User: The target is exodeoxyribonuclease III from Alphaproteobacteria: MRIATYNVNSIRIRLHCLDQLVQEAKPDVICLQETKVTDDAFPFDHAAELGYPHVAVRGEKSYNGVAILSRHPFEAEERWDWWGQSDSRHLKVQFPDAFELHCFYVPSGGPDPDPEKNPKFAHKLGFLDEMTAWARDAQASGRKIAILGDFNVAPLETDVWNHKKIKRQVGHTPLESEKMATLLDAGGFVDVGRHFVPPEELLFTWWGYRHPQSFQKNYGWRLDHFWVTQPLAAHLQRHQVLSQARAWERPSDHVPVLVDLE
The starting binder is a nanobody: QVQLVESGGGLVQPGGRLRLSCAASGFIVDIFVMQWYRQSPGTERELVAAIDLFDGSTDYGDSVKGRFTISRDNAKTTVYLEMNSLKPEDTATYYCSAEHFKYSYWGRGTQVTVSS

Predicted starting complex, target first:
Amino acid sequence: MRIATYNVNSIRIRLHCLDQLVQEAKPDVICLQETKVTDDAFPFDHAAELGYPHVAVRGEKSYNGVAILSRHPFEAEERWDWWGQSDSRHLKVQFPDAFELHCFYVPSGGPDPDPEKNPKFAHKLGFLDEMTAWARDAQASGRKIAILGDFNVAPLETDVWNHKKIKRQVGHTPLESEKMATLLDAGGFVDVGRHFVPPEELLFTWWGYRHPQSFQKNYGWRLDHFWVTQPLAAHLQRHQVLSQARAWERPSDHVPVLVDLE
Amino acid sequence: QVQLVESGGGLVQPGGRLRLSCAASGFIVDIFVMQWYRQSPGTERELVAAIDLFDGSTDYGDSVKGRFTISRDNAKTTVYLEMNSLKPEDTATYYCSAEHFKYSYWGRGTQVTVSS
Repeated sequence: MRIATYNVNSIRIRLHCLDQLVQEAKPDVICLQETKVTDDAFPFDHAAELGYPHVAVRGEKSYNGVAILSRHPFEAEERWDWWGQSDSRHLKVQFPDAFELHCFYVPSGGPDPDPEKNPKFAHKLGFLDEMTAWARDAQASGRKIAILGDFNVAPLETDVWNHKKIKRQVGHTPLESEKMATLLDAGGFVDVGRHFVPPEELLFTWWGYRHPQSFQKNYGWRLDHFWVTQPLAAHLQRHQVLSQARAWERPSDHVPVLVDLE
Repeated sequence: QVQLVESGGGLVQPGGRLRLSCAASGFIVDIFVMQWYRQSPGTERELVAAIDLFDGSTDYGDSVKGRFTISRDNAKTTVYLEMNSLKPEDTATYYCSAEHFKYSYWGRGTQVTVSS
């Protein structure tokens, strides 16, 4: 089973990027973030034409939004609320006799890394804390679980293009990196990207739009993650970042991340 | 909190010159790209110029290439836009912008009017 996670940065604007992902990688499951459409406006017919008749959506207009597109049936579709917010940041499904999958769009945290002054940063930290509490309970259950998506944190020095210049910016602060490490440990998760790519090597999934040459200069961050519990980690086959997607026509600022499970 | 303050706008005749300034203050450590944008009523904001504060490289919108120059002070706290050979089409509100992660900081804007 090949699973893709992709912050598409508006599904309606980037249907052609979805088409090209399917053409180039042929994933069995596609998990989307930042769909930016209501449930009713999601392009179900287009997904079905691409070979994904099984679709879970949680969306809102202009902001947020998550979706799971699958070639295979799934069950037990749930939407969980985090930090007392009902915004469209989470979907959960069960693949029968296989594993539980969670698609996350973690809050980006706003521009100021002071949670006392910036409610958006407090939201991000609280969201991560609640994920950590859930992960402790989930680890105790021994279930096969994958959690994935845009976590909006680059936790390692090699997860950003220049640690010294970025370490005070939201997305790569010491506090955020510590929250990510605590979450990883609490769930007994394997970070699939770093399981396959040594922590000494650069690994990026996002290049901002506003610097016109960010991709060309490789001013990247690893914001998109795919984590699995130990029982599921025995099935890991491959990890791939589809970096060429950043050069597609009208691309997302994120690229797809692919994980193969047997 | 980052604050960006533009200055130097005004009324100028066609063919004239202006120099805009953008002073950055507050929580600005490690900002490494700054831009100028402009907007006329009823239009989208458009990129005018960008400067990479790390390596000094610059980029320009097609309509201003060869007429406008973006530069910075030695302390990298102020960015300038030197505007030459101004045309009535350059009439707009000019905004300074800086990028931080997935966020943009914007100044309040300064008006440039090119008219006889």
How does it sit?

Advisor: All structures and binding effects here are inferred by computation, not observed. Numbering is sequential along each chain; the residues we discuss from 108 upward are the target's, and lower ones are the binder's.

CDR3 puts F101 among the target's V170, G171, W206, W221 and L223, while K102 forms a salt bridge with D150. CDR1 lies against W161, K165, R168 and Q169 and also reaches R210 and H211. CDR2 meets H211, P212, K217 and Y219.

User: For the first round, tell me if F32W, F101L, S104D and Y105V together compromise binding.

Advisor: Yes, predicted binding is compromised. Binder W32 adds contact with the target's H211, and D104 forms a salt bridge with R210. But L101 keeps only W206 and W221 of its old partners, and V105 leaves P111. Lost nonpolar contact may outweigh the gains, though no edit is isolated. The start remains the baseline.

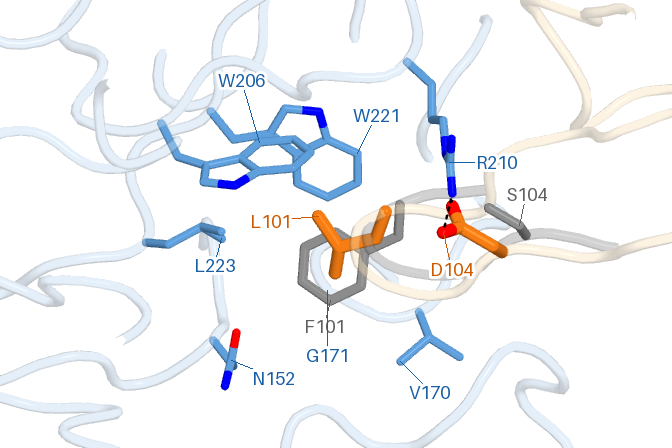
F101L and S104D near the target's W206, R210 and W221, with old side chains gray, new ones orange and target residues blue. Only one of the repeated predictions is pictured each time, with dashes for its possible hydrogen bonds; the discussion ignores those that don't recur across predictions.

User: Classify the predicted effect of D52S on affinity: enhancing, neutral or detrimental?

Advisor: Enhancing. Serine keeps the hydrogen bond to the target's H211 but gives up aspartate's bond to Y219 and salt bridge with K217. Binder F32 gains contact with K165 and I166. A small, uncharged side chain may let the neighboring loops settle better, and binder D55 still pairs with K217. D52S joins the baseline.

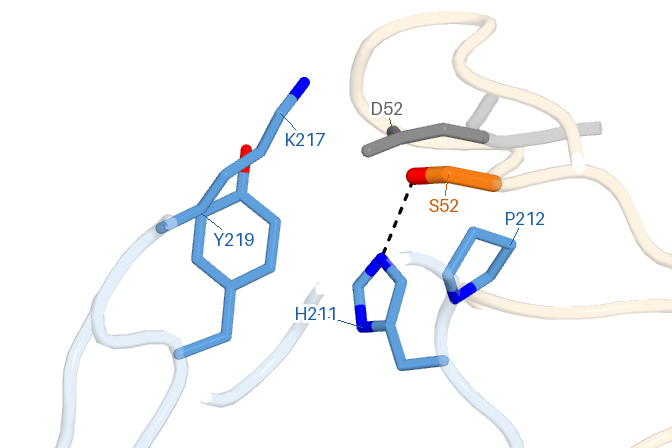
D52S beside the target's H211, K217 and Y219.

User: Verdict on D55T?

Advisor: Strongly detrimental in the prediction. Binder D55 has a salt bridge with the target's K217 and a hydrogen bond to Y219. Threonine loses both and touches W161 instead, while binder F54 loses Y219 and F32 loses W161. The carboxylate appears to hold this whole patch in place, so D55 stays.

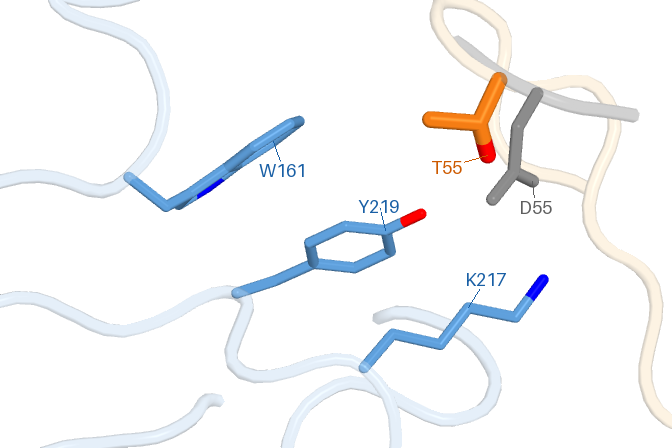
D55T with the target's W161, K217 and Y219.

User: Tell me if V33S with S104Q compromises binding.

Advisor: It doesn't; it is predicted to strengthen it. Binder S33 still touches the target's H211 but lets go of R210, and Q104 rests against R210 where serine made a hydrogen bond. Binder E99 gains a salt bridge with that arginine, which may explain the benefit. Neither edit can be credited alone, and both enter the baseline.

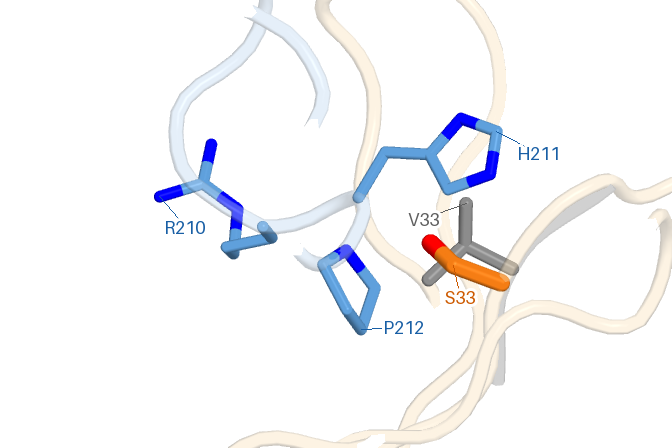
V33S near the target's R210, H211 and P212.

User: How would you classify D55E with F101K for predicted affinity?

Advisor: Detrimental. Binder E55 keeps the hydrogen bond to the target's Y219 but loses the salt bridge with K217, despite having the same charge. K101 loses V170 and G171 and brings a positive charge close to the target's K124. Either the longer acid or a charge in a largely nonpolar pocket could be responsible. Neither is kept.

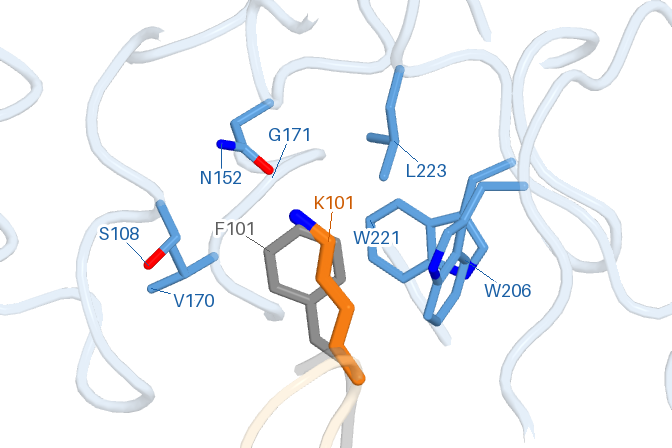
F101K among the target's V170, W206, W221 and L223.

User: Verdict on I28T?

Advisor: Neutral, as modelled. Binder I28 only grazes the target's D112 and P113, and threonine makes no lasting contact, so little seems to be at stake. S33 gains a hydrogen bond to the backbone of R210, but the baseline stands.

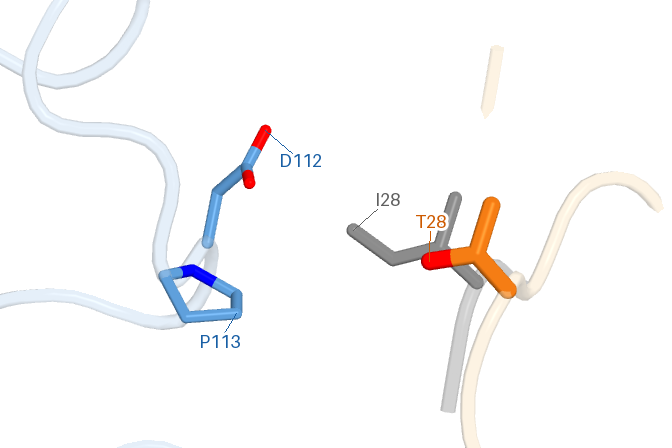
I28T near the target's D112 and P113.

User: Tell me if F32M, F101L, K102H and Q104D compromise binding.

Advisor: Yes, binding is expected to weaken. Binder M32 loses the target's I166, and L101 again keeps only W206 and W221. H102 retains a hydrogen bond to N152 but loses lysine's salt bridge with D150 and bond to H254. D104 gains a salt bridge with R210 as E99 loses its own. Poorer filling of the pocket around CDR3 is a plausible cause, though the edits are not separated. All are dropped.

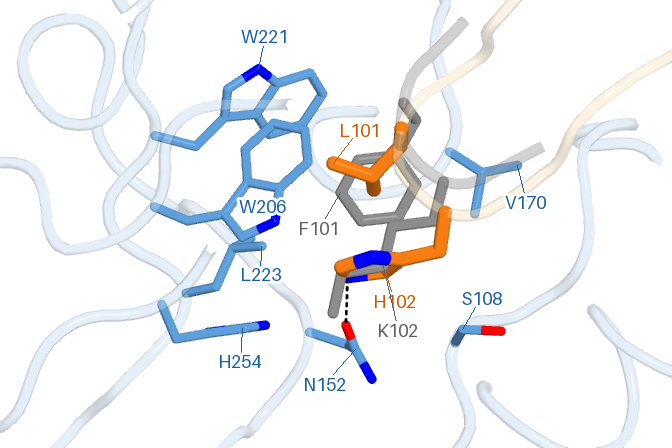
F101L and K102H with the target's N152, W206, W221 and H254.

User: Is H100Y predicted to be enhancing, neutral or detrimental?

Advisor: Neutral. Like histidine, tyrosine lies against the target's P111 and hydrogen-bonds to its backbone. It adds contact with Q169 and a bond to the backbone of V170, and the contacts don't explain why that brings no benefit. The baseline keeps H100.

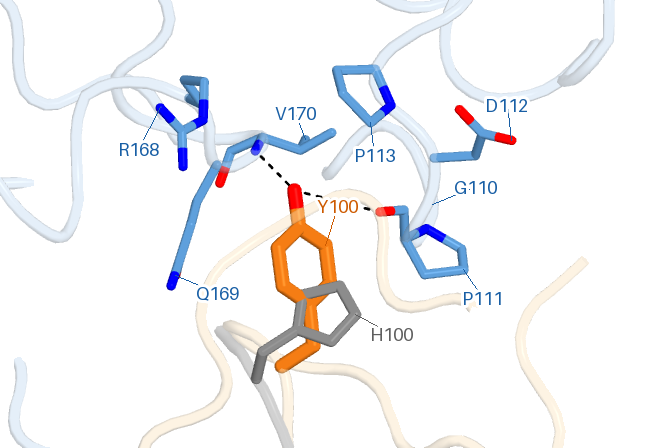
H100Y beside the target's P111, Q169 and V170.

User: Verdict on I51V with F54Y?

Advisor: Neutral in the prediction. Binder position 51 just brushes the target's P212 with either side chain, and Y54 meets W161, K165 and Y219 as phenylalanine does. The ring seems to do the work, with no evident use for the hydroxyl. The baseline is unchanged.

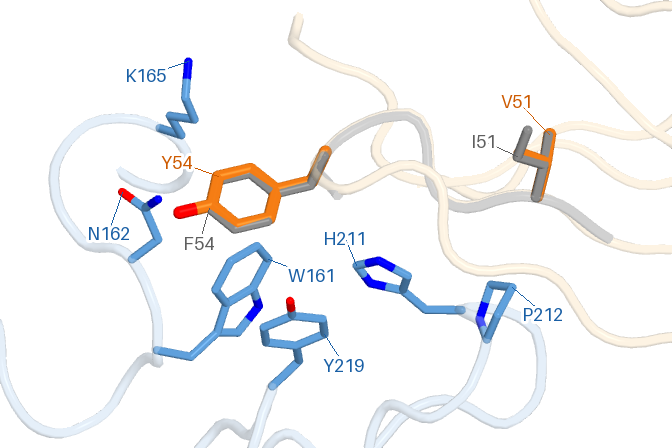
F54Y and I51V with the target's W161, K165, P212 and Y219.

User: Tell me if F32I, S33W, S52Q and F54Y compromise binding.

Advisor: Yes, predicted binding is severely compromised. Binder I32 trades the target's I166 for Q169, and W33 reaches Y219. Q52 loses the hydrogen bond to H211, Y54 keeps only K165, and binder Q35 loses its bond to the backbone of R210. Since F54Y was tolerated last round, I suspect crowding from the larger residues at 33 and 52. None carries forward.

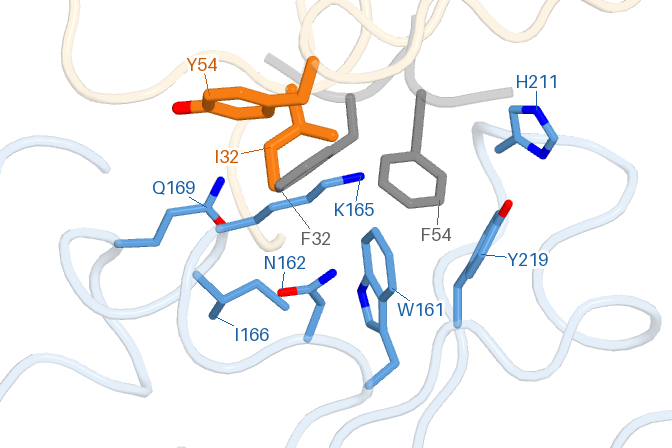
F32I and F54Y near the target's W161, K165, I166 and Y219.

User: Classify the predicted effect of I28T, D30F, H100L and Y103D together.

Advisor: Enhancing. Binder F30 keeps its backbone hydrogen bond to the target's Q169 and adds contact with K165, whose long hydrocarbon stem can suit a ring. L100 stays against P111, and D103 against G110 and P111, though both lose their predecessors' hydrogen bonds. T28 has no steady partner. Elsewhere, binder F32 gains H211 and S33 bonds to the backbone of R210.

A snugger CDR1 may be the reason. I28T was neutral alone, and the others cannot be told apart. All four join the baseline.

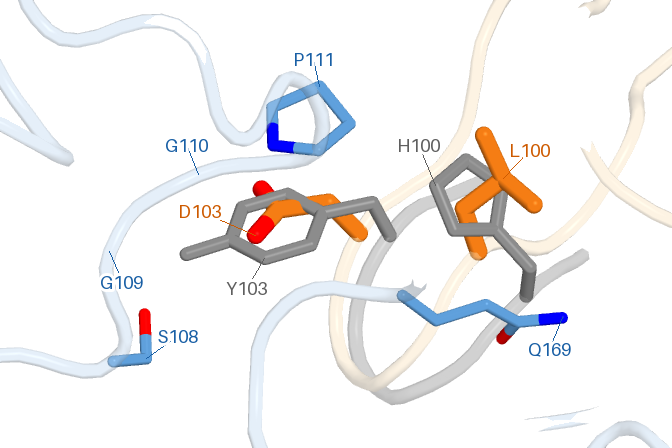
Y103D and H100L near the target's S108, G110 and P111.

User: Verdict on S33K with I51A?

Advisor: Strongly detrimental, as computed. The complex no longer has a reliably predicted arrangement, so there are no new contacts to read. Binder S33 sits against the target's R210 and H211, where a long, positive lysine might be crowded or repelled. Alanine at 51 might also loosen the nanobody's own core. Both are dropped.

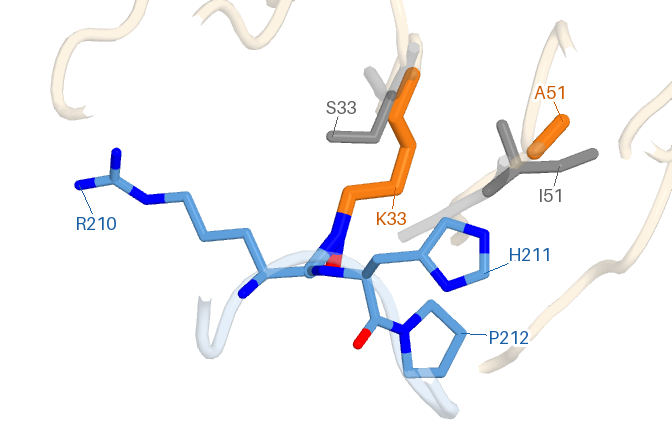
S33K and I51A with the target's R210, H211 and P212.

User: Tell me if S57G compromises binding.

Advisor: No, predicted binding is intact. Glycine loses serine's hydrogen bond to the target's K217, while the backbone of binder T58 gains one to Q213. The serine bond seems dispensable or compensated. With no clear gain, the baseline keeps S57.

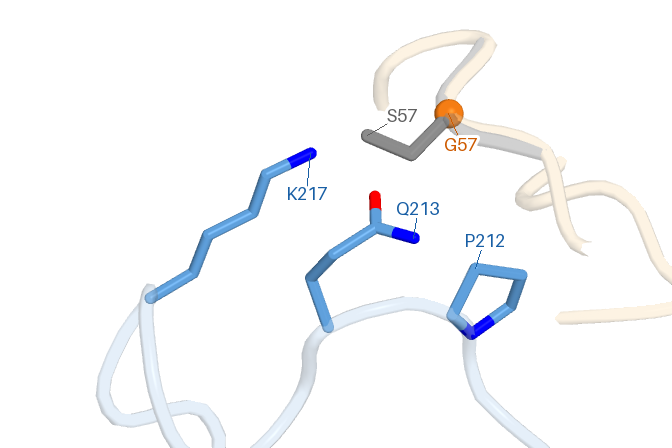
S57G near the target's P212, Q213 and K217.

User: Classify V29T, I51L, S52N and Y105K for predicted affinity.

Advisor: Strongly detrimental. Binder T29, L51 and K105 keep their predecessors' contacts, and N52 holds the target's H211 while adding a bond to the backbone of P212. Nearby, though, binder S33 loses H211, S57 loses K217 and D59 loses P212. Asparagine may be displacing its neighbors, but the contacts don't fully explain so large a drop. The baseline stands.

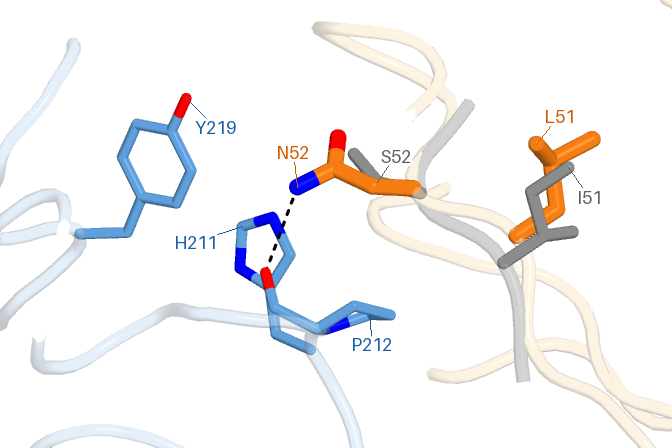
S52N and I51L near the target's H211, P212 and Y219.

User: Verdict on F101W?

Advisor: Neutral, by prediction. Tryptophan keeps the target's N152, V170, G171, W221 and L223 and hydrogen-bonds to the backbone of S108, while binder K102 loses its bond to H254. The pocket appears to accept a larger aromatic without rewarding it, so F101 stays.

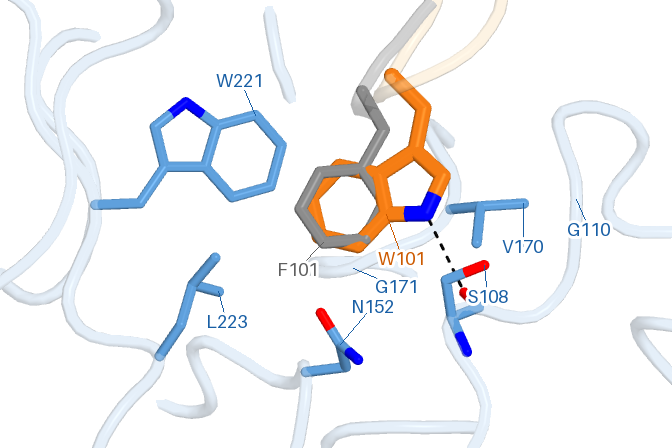
F101W among the target's S108, N152, V170, W221 and L223.

User: Which design comes out best overall?

Advisor: The baseline from round eleven, carrying I28T, D30F, V33S, D52S, H100L, Y103D and S104Q. It is predicted to bind far better than the start, with a confidently modelled interface.

Its sequence is: QVQLVESGGGLVQPGGRLRLSCAASGFTVFIFSMQWYRQSPGTERELVAAISLFDGSTDYGDSVKGRFTISRDNAKTTVYLEMNSLKPEDTATYYCSAELFKDQYWGRGTQVTVSS

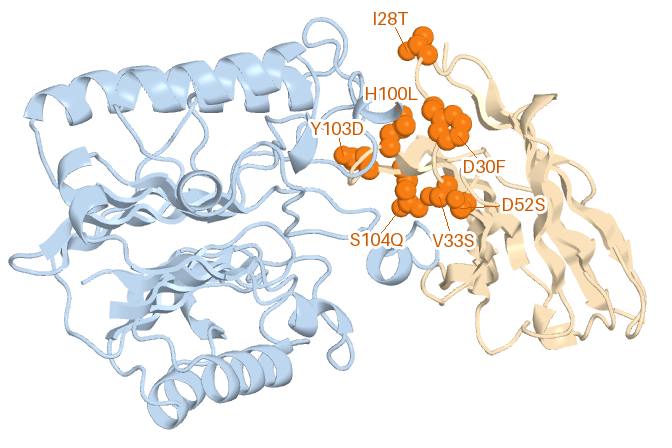
The whole final complex, with the target pale blue, the binder pale orange and side chains that differ from the start as orange spheres.

User: What does this target want from a binder?

Advisor: The predictions favor an aromatic at binder 101 in the pocket of the target's V170, G171, W221 and L223, with K102 beside it reaching D150. They favor aspartate at 55 for K217 and Y219, the clearest requirement from a single edit, and small serines at 33 and 52 against R210 and H211. The best design also lays rings at 30, 32 and 54 over the patch around W161 and K165, and meets R210 with Q35, E99 and Q104. Positions 28, 57 and 100 look more forgiving.

They argue against replacing D55 and, with less certainty because the edits came in groups, against leucine or lysine at 101 and larger side chains at 33 or 52. An added hydrogen bond or salt bridge does not reliably improve predicted binding; the fit of the surrounding residues seems to matter as much.